# An antibody Fv against a bacterial PBP family phospholipid-binding protein

The target was a bacterial phospholipid-binding protein of the PBP family: MKYPLLLATLLALPLSAQAERFVLESNALSNGKTLSQAQVFNGFGCHGDNQSPQLSWHGAPANTRSFAVTVYDPDAPTGSGWWHWTVFDLPADTQALAAGAGNPGGALPTGAHQGRTDFGTQGFGGACPPVGDKPHRYQFTVWALDVDKLGVDENASGAMVGFFLRAHALASTSITARYGR

The starting Fv was: VH: EVQLVESGGGLVQPGGSLRLSCAASGFTLKDFAMNWVRQAPGKGLEWVGEIKKKSYLYTTHYAESVKGRFTISRDDSKNSLYLQMNSLKTEDTAVYYCARDHPGPGEDDDSELYKSPWGQGTTVTVSS VL: DIVMTQTPLSLSVTPGQPASISCKSSQSLEDEDGFQDLNWVLQKPGQSPQRLIYEVSNRSSGVPDRFSGSGSGTDFTLKISRVEAEDVGVYYCMQDSDLTTFGQGTKLEIK

Backbone model:
Amino acid sequence: MKYPLLLATLLALPLSAQAERFVLESNALSNGKTLSQAQVFNGFGCHGDNQSPQLSWHGAPANTRSFAVTVYDPDAPTGSGWWHWTVFDLPADTQALAAGAGNPGGALPTGAHQGRTDFGTQGFGGACPPVGDKPHRYQFTVWALDVDKLGVDENASGAMVGFFLRAHALASTSITARYGR
Amino acid sequence: EVQLVESGGGLVQPGGSLRLSCAASGFTLKDFAMNWVRQAPGKGLEWVGEIKKKSYLYTTHYAESVKGRFTISRDDSKNSLYLQMNSLKTEDTAVYYCARDHPGPGEDDDSELYKSPWGQGTTVTVSS
Amino acid sequence: DIVMTQTPLSLSVTPGQPASISCKSSQSLEDEDGFQDLNWVLQKPGQSPQRLIYEVSNRSSGVPDRFSGSGSGTDFTLKISRVEAEDVGVYYCMQDSDLTTFGQGTKLEIK
């Protein structure tokens, strides 16, 4: 036996430990692919549908007390990127957000809050990079948190939300897509 | 139609200088990063350098072979790009093209590099 | 600078036969999010260069589906499933993940 990993090789031992991966999925997003017009902003010269994507996740740490979702563009030439969406205080039993959950009238779980985007409003704001830029990255991240409530309100900036997310994160996982025009 | 027209090439001795110009039409230069690319006689394409647009603070980058000798500038009000070449060497002999930087794949494929106009180029010959 | 090395440098193909061009980078082109800005460019005789493939495997608009790109990390390939007379020219791989660099070019000729 070249590698004595005794627990893994004896019987049906630690199969459960190998299945604990925190994974984010979407029927609207593909990691490494271009965003569709559904997730493009309507404004600033863009003419997309501005619909928040369907998201689902599984494999969060067992001690997760709440979830958050963020959408962040690190490539925007602002000195601090561009925060397109923050959602927090999602109850621990949340496993998905429907398409359009971040839009006016969208179905978020009771108790969930949305912070202020860099568009200046709460809710999802789609991609709208400057014409001619190299395609920007759009990072869709779900955060598993060790608190029931994040401790910020709907006026919090993306950076403020991000600071508290990192203070309380047990795990996070992302899908990154690109968009240019 | 998108067009780029290079000018200012000529014959120069080693150690000399030339200034190349690139006139853009059919699009708004200020929205794009711009590049210089050269092709030595019988050789392949070689990137020379780039200049970013105003929102990226006009930052420039250069190939190692020209760094310190070449300077890229732009005048967005004149829809023009420039290449100042100093301390020229015989290995700088080439046809010089300007090229628009593409945003990559999106809804507007018309901005892709393969469709960008590369003008006829302007020939620089460095010879004693 | 990232050095791009193409093989072969010259390729002579009977019409209707496949062609394959290899491109190797001196370091991985993969960014922190897994994107690789590896392009294939064709310069036909007397014409300006045109991009055929972007981001490893995506065909530019109007490029026939007989062209395909593949690879990851440092090893990339352009394939033409059936070469046609209009495909003659010099093919370059080009990376713009860190600045921009071209391979040496592969001259494709019809035999």

Binder residues are marked HC or LC for the heavy or light chain, and unmarked residues are the target's. Numbering is sequential along each chain.

The site combined loops, around P77 and from P130 to K134, with strands carrying R137, Q139, T176 and R178. HC K53 and HC Y56 met D133, acidic LC side chains faced K134, R137 and R178, and LC F35 lay across the strands. All structures and effects on binding described here were computed rather than measured. Each variant was made from, and compared with, the best design so far, called the template.

## The contacts at D133 and R178

With HC Y56W, the predicted association with the target deteriorated. The CDR-H2 tyrosine had rested against P77 and D133 and hydrogen-bonded to the aspartate. Tryptophan kept only the proline contact, suggesting that a larger ring could not stand in for a well-placed hydroxyl.

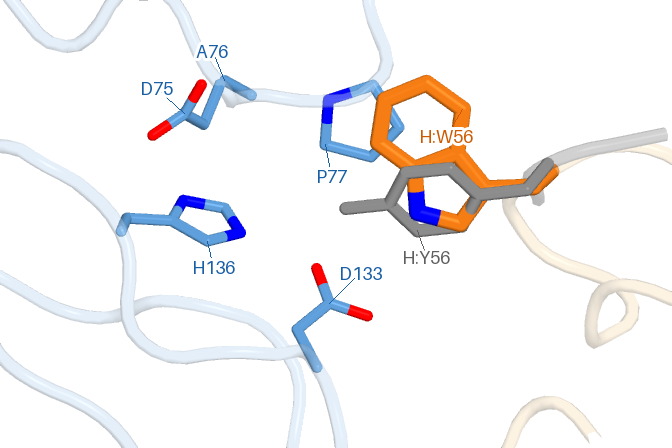
HC Y56W, with the old side chain in gray, the new one in orange and target residues, including P77 and D133, in blue. These views use one predicted model apiece and draw its polar contacts as dashes; the text goes by what most predictions agree on, which may be fewer bonds.

The binder bearing HC Y56H was predicted to engage the target less tightly than the template. Histidine also held P77 and lost D133, and a new contact between HC Y114 and R181 did not compensate. Imidazole can donate a hydrogen bond, but probably lacked the reach here.

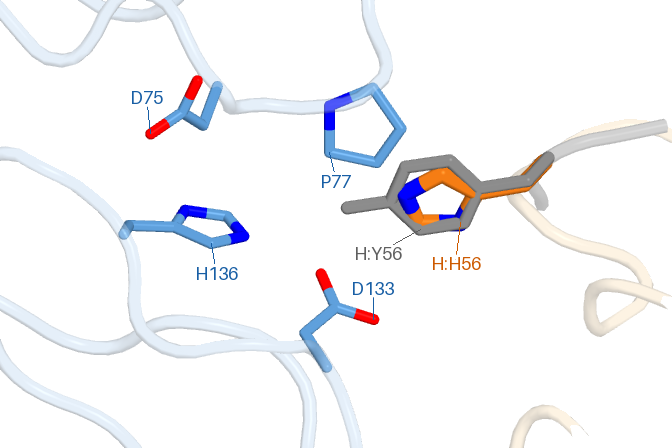
HC Y56H beside D75, P77, D133 and H136.

Under LC E55R, the modelled interface became weaker. The CDR-L2 glutamate had formed a salt bridge with R178, whereas arginine only grazed P135. LC D37 lost its own bridge to R178 too, so the reversed charge apparently unsettled the neighboring pairing as well.

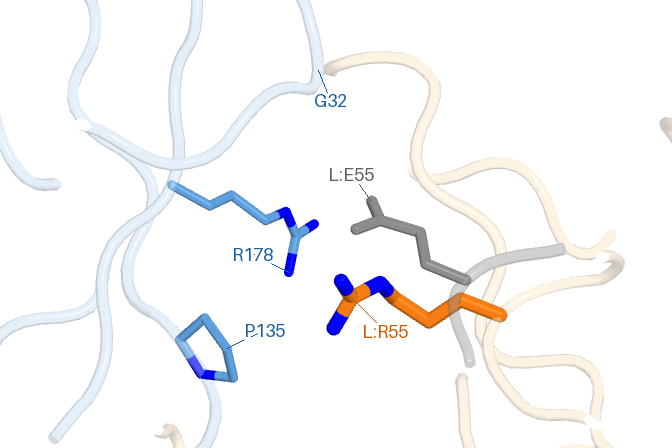
LC E55R with G32, P135 and R178.

With HC Y56M, the computed association deteriorated sharply. The Fv could not be placed reliably on the target, leaving no new contacts to interpret. Flexible methionine offers neither the ring nor the hydroxyl that tyrosine had presented to P77 and D133, a plausible cause.

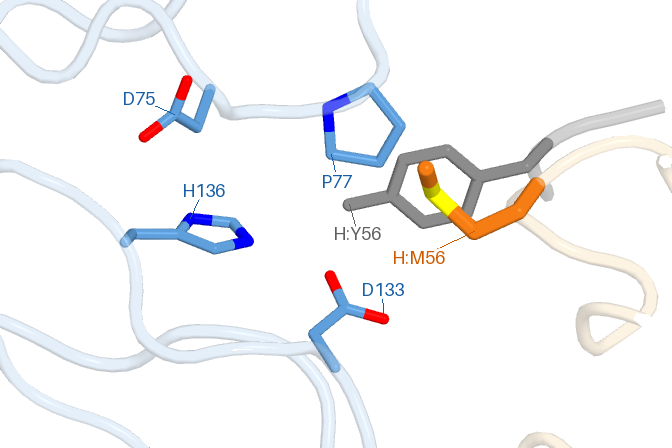
HC Y56M near D75, P77, D133 and H136.

## CDR-H3 and the light-chain loops

The binder bearing HC Y114R was predicted to engage more tightly, and it became the template. The CDR-H3 tyrosine had made no consistent contact, while arginine hydrogen-bonded to the backbone of G180 and lay against R181. Its length and hydrogen-bond donors probably let it reach the main chain at the target's C-terminus.

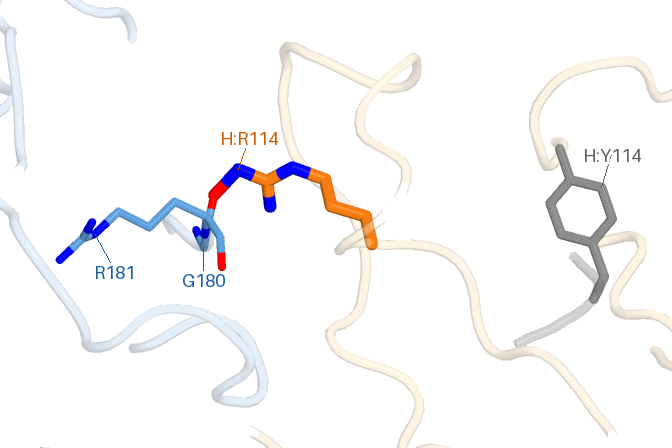
HC Y114R with G180 and R181, the old binder superposed on the new pose.

Under LC E32Q, the predicted interface became much weaker. The CDR-L1 glutamate had paired with R137, but glutamine found no stable partner and the Fv shifted. LC D33 lost its hydrogen bond to T176 and LC D37 its packing against K134, although HC H102 gained contact with D133. Since the two side chains are nearly the same size, the charge probably helped to fix the pose.

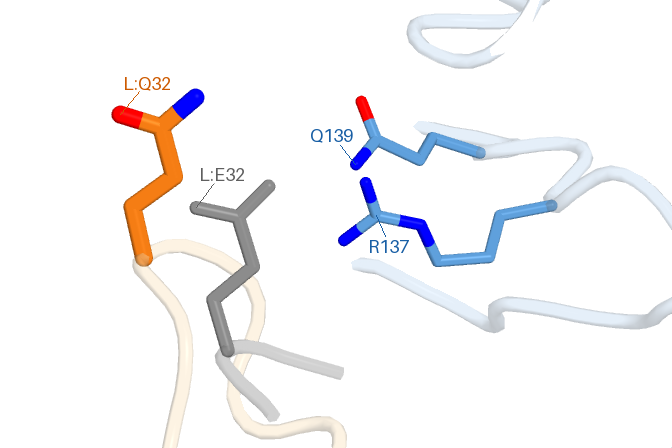
LC E32Q beside R137 and Q139.

With HC Y56L and LC E55R together, the modelled association deteriorated greatly. No dependable binding pose emerged. The pair removed both the tyrosine at D133 and the glutamate at R178, and their shares of the loss could not be separated.

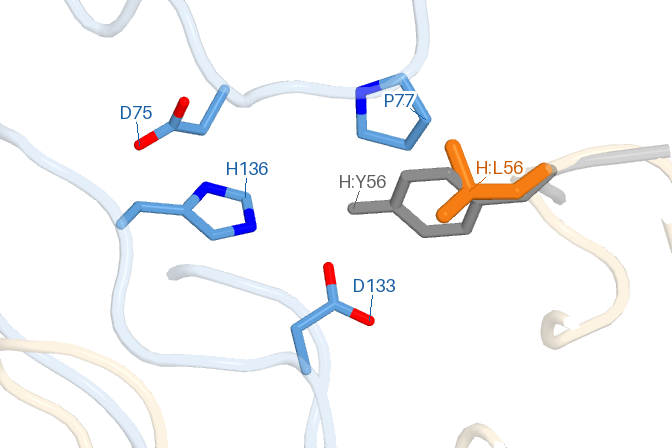
HC Y56L near P77 and D133, the variant superposed on the earlier design's pose.

The binder bearing HC G106H was expected to engage about as tightly as the template, which stayed unchanged. Glycine had only brushed T34, and histidine added glancing contacts with G180 and R181, while LC D37 lost its packing against K134. There seemed to be room for a side chain, but little for this one to grip.

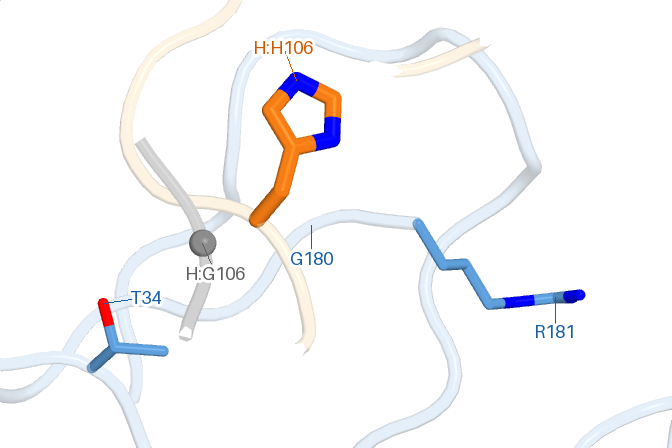
HC G106H with T34, G180 and R181.

Under HC D101A and LC N58K, the computed interface became stronger, and both replacements were carried forward. HC position 101 made no persistent contact before or after, and the lysine merely skimmed G32 and T34, where asparagine had made no steady contact. Elsewhere, HC H102 settled against K134 and HC P105 against G180. The benefit may have come through an adjustment of CDR-H3, but this variant alone could not assign it to either replacement.

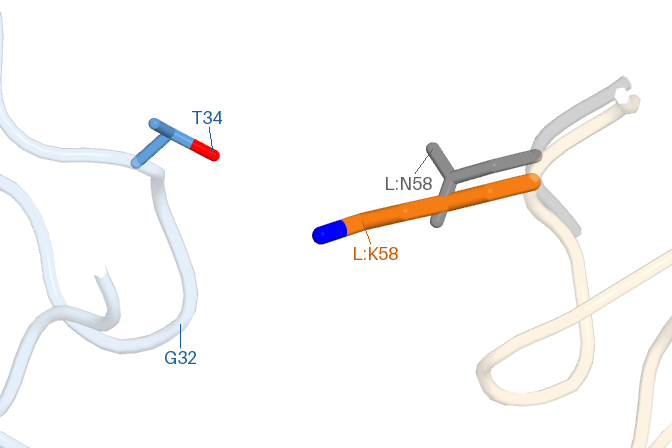
LC N58K beside G32 and T34.

## The CDR-H1 and CDR-L1 contacts

With HC F32H, the predicted association held about level, and the template was kept. Phenylalanine had lain against G132, which histidine hardly reached, and HC P105 lost its packing against G180. Neither contact appeared decisive.

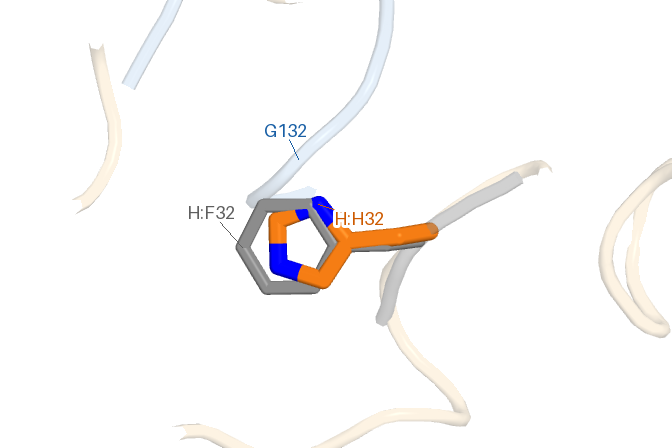
HC F32H next to G132.

The binder bearing LC D33W engaged less tightly than the template in the prediction. Aspartate had made a salt bridge to R137 and hydrogen bonds to Q139 and T176. Tryptophan still lay against these residues and also reached P74, but made none of those bonds. Extra surface was apparently a poor exchange for a carboxylate on this polar patch.

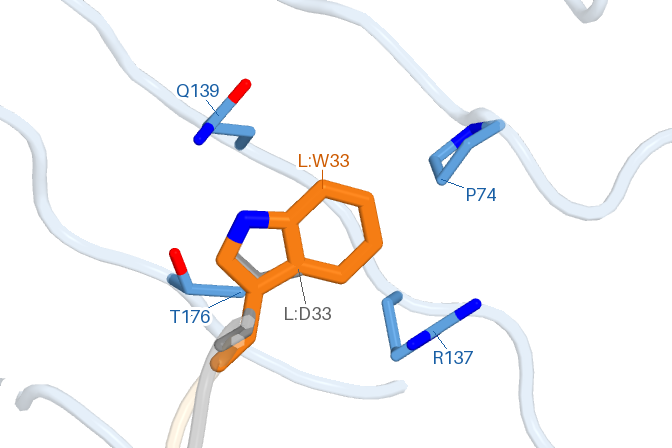
LC D33W among P74, R137, Q139 and T176.

## CDR-L2 at the G32 loop

Under LC K58Y, the modelled interface became much weaker. Light contact with G32 and T34 gave way to equally light contact with G32 and K33, which hardly explained so large a drop. Distant changes may have mattered more. HC H102 came away from K134, and LC D31 lost its salt bridge to R137, its partner in the template (at the start it had paired with R178). HC P105 exchanged its packing against G180 for a main-chain hydrogen bond.

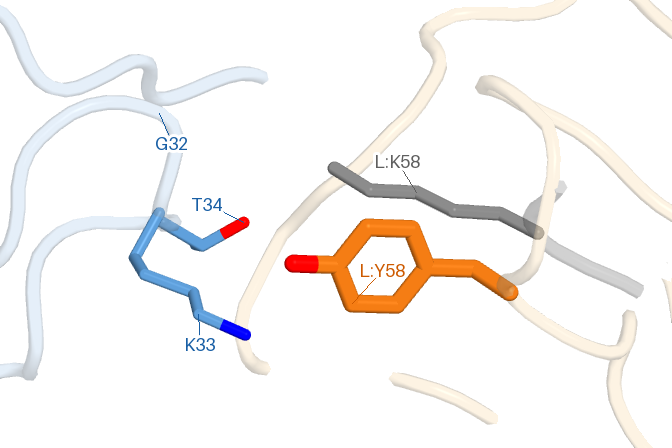
LC K58Y with G32, K33 and T34.

With LC K58N, the predicted association deteriorated. Restoring asparagine removed the faint contacts with G32 and T34, along with the packing of HC P105 against G180. Because HC A101 remained, this reversion showed that the lysine itself contributed, perhaps by influencing how the Fv sat.

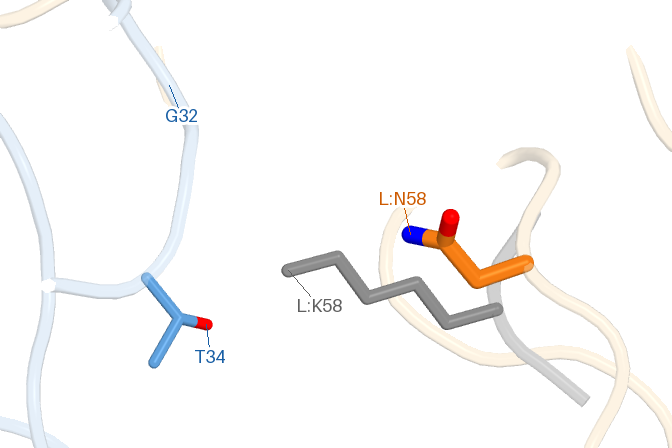
LC K58N beside G32 and T34.

## CDR-H2 and the target's loops

The binder bearing HC K53L and HC P105Q was predicted to engage less tightly than the template. Lysine had formed a salt bridge with D133 and a hydrogen bond to the V131 backbone, whereas leucine only grazed D133. Glutamine loosened the proline's contacts with G180 and R181, although HC G106 gained a main-chain hydrogen bond to G180. Either replacement, or both, could have caused the decline.

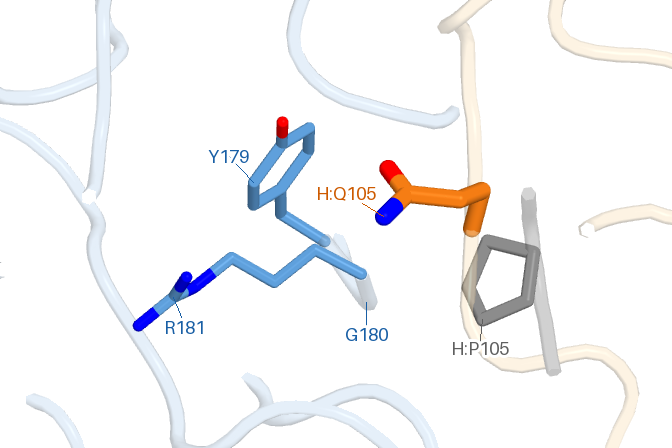
HC P105Q with Y179, G180 and R181.

Under HC S55L, the computed interface became stronger, and this variant became the template. Serine had scarcely reached P77, while leucine nestled against both P77 and P130. Proline rings offer nonpolar surface, which a branched aliphatic side chain probably covered better than a small hydroxyl-bearing one.

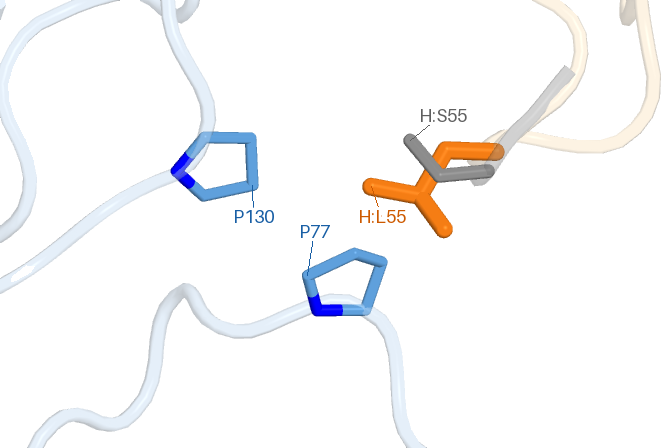
HC S55L beside P77 and P130.

## CDR-L1 at R137

With LC D31I, the modelled association deteriorated. The salt bridge to R137 disappeared, isoleucine only brushed R137 and R178, and the pose shifted. LC D33 left R137 and lost its hydrogen bond to Q139, pairing instead with R178 and the backbone of G32. Like its neighbor LC E32, this acid seemed to keep the loop in register.

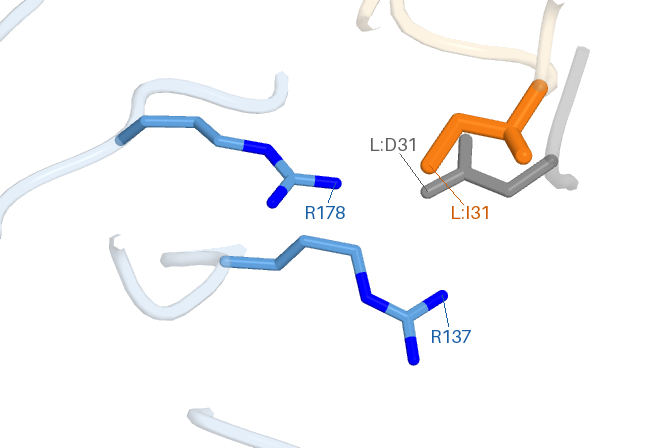
LC D31I with R137 and R178.

## The whole interface

The best design carried HC S55L, HC D101A, HC Y114R and LC N58K. Its interface was modelled confidently, and it was predicted to bind far better than the starting Fv.

Its sequence was: VH: EVQLVESGGGLVQPGGSLRLSCAASGFTLKDFAMNWVRQAPGKGLEWVGEIKKKLYLYTTHYAESVKGRFTISRDDSKNSLYLQMNSLKTEDTAVYYCARAHPGPGEDDDSELRKSPWGQGTTVTVSS VL: DIVMTQTPLSLSVTPGQPASISCKSSQSLEDEDGFQDLNWVLQKPGQSPQRLIYEVSKRSSGVPDRFSGSGSGTDFTLKISRVEAEDVGVYYCMQDSDLTTFGQGTKLEIK

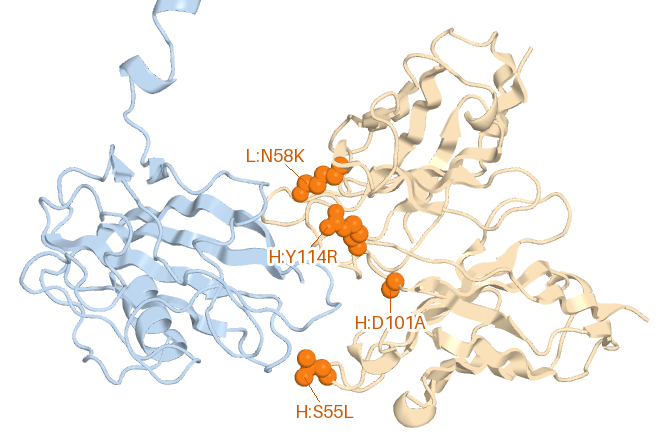
The final complex, with the target in pale blue, the binder in pale orange and side chains that differ from the start as orange spheres.

Against this target, the predictions favored an acidic light-chain surface: carboxylates at LC 31, 32 and 33 around R137, and at LC 55 facing R178. LC F35 and LC D37 also made extensive contact, though neither was varied. On the target's loops, they favored tyrosine at HC 56 to join P77 and D133, and leucine at HC 55 to cover the prolines. HC K53 supplied a positive partner for D133, but was never tested alone.

At the rim, long basic side chains were preferred, arginine at HC 114 and lysine at LC 58, while histidine at HC 32 or HC 106 made little difference. The predictions disfavored neutralizing or reversing the light-chain acids tested, trading their polar bonds for hydrophobic bulk, placing tyrosine at LC 58, and every replacement tried for HC Y56.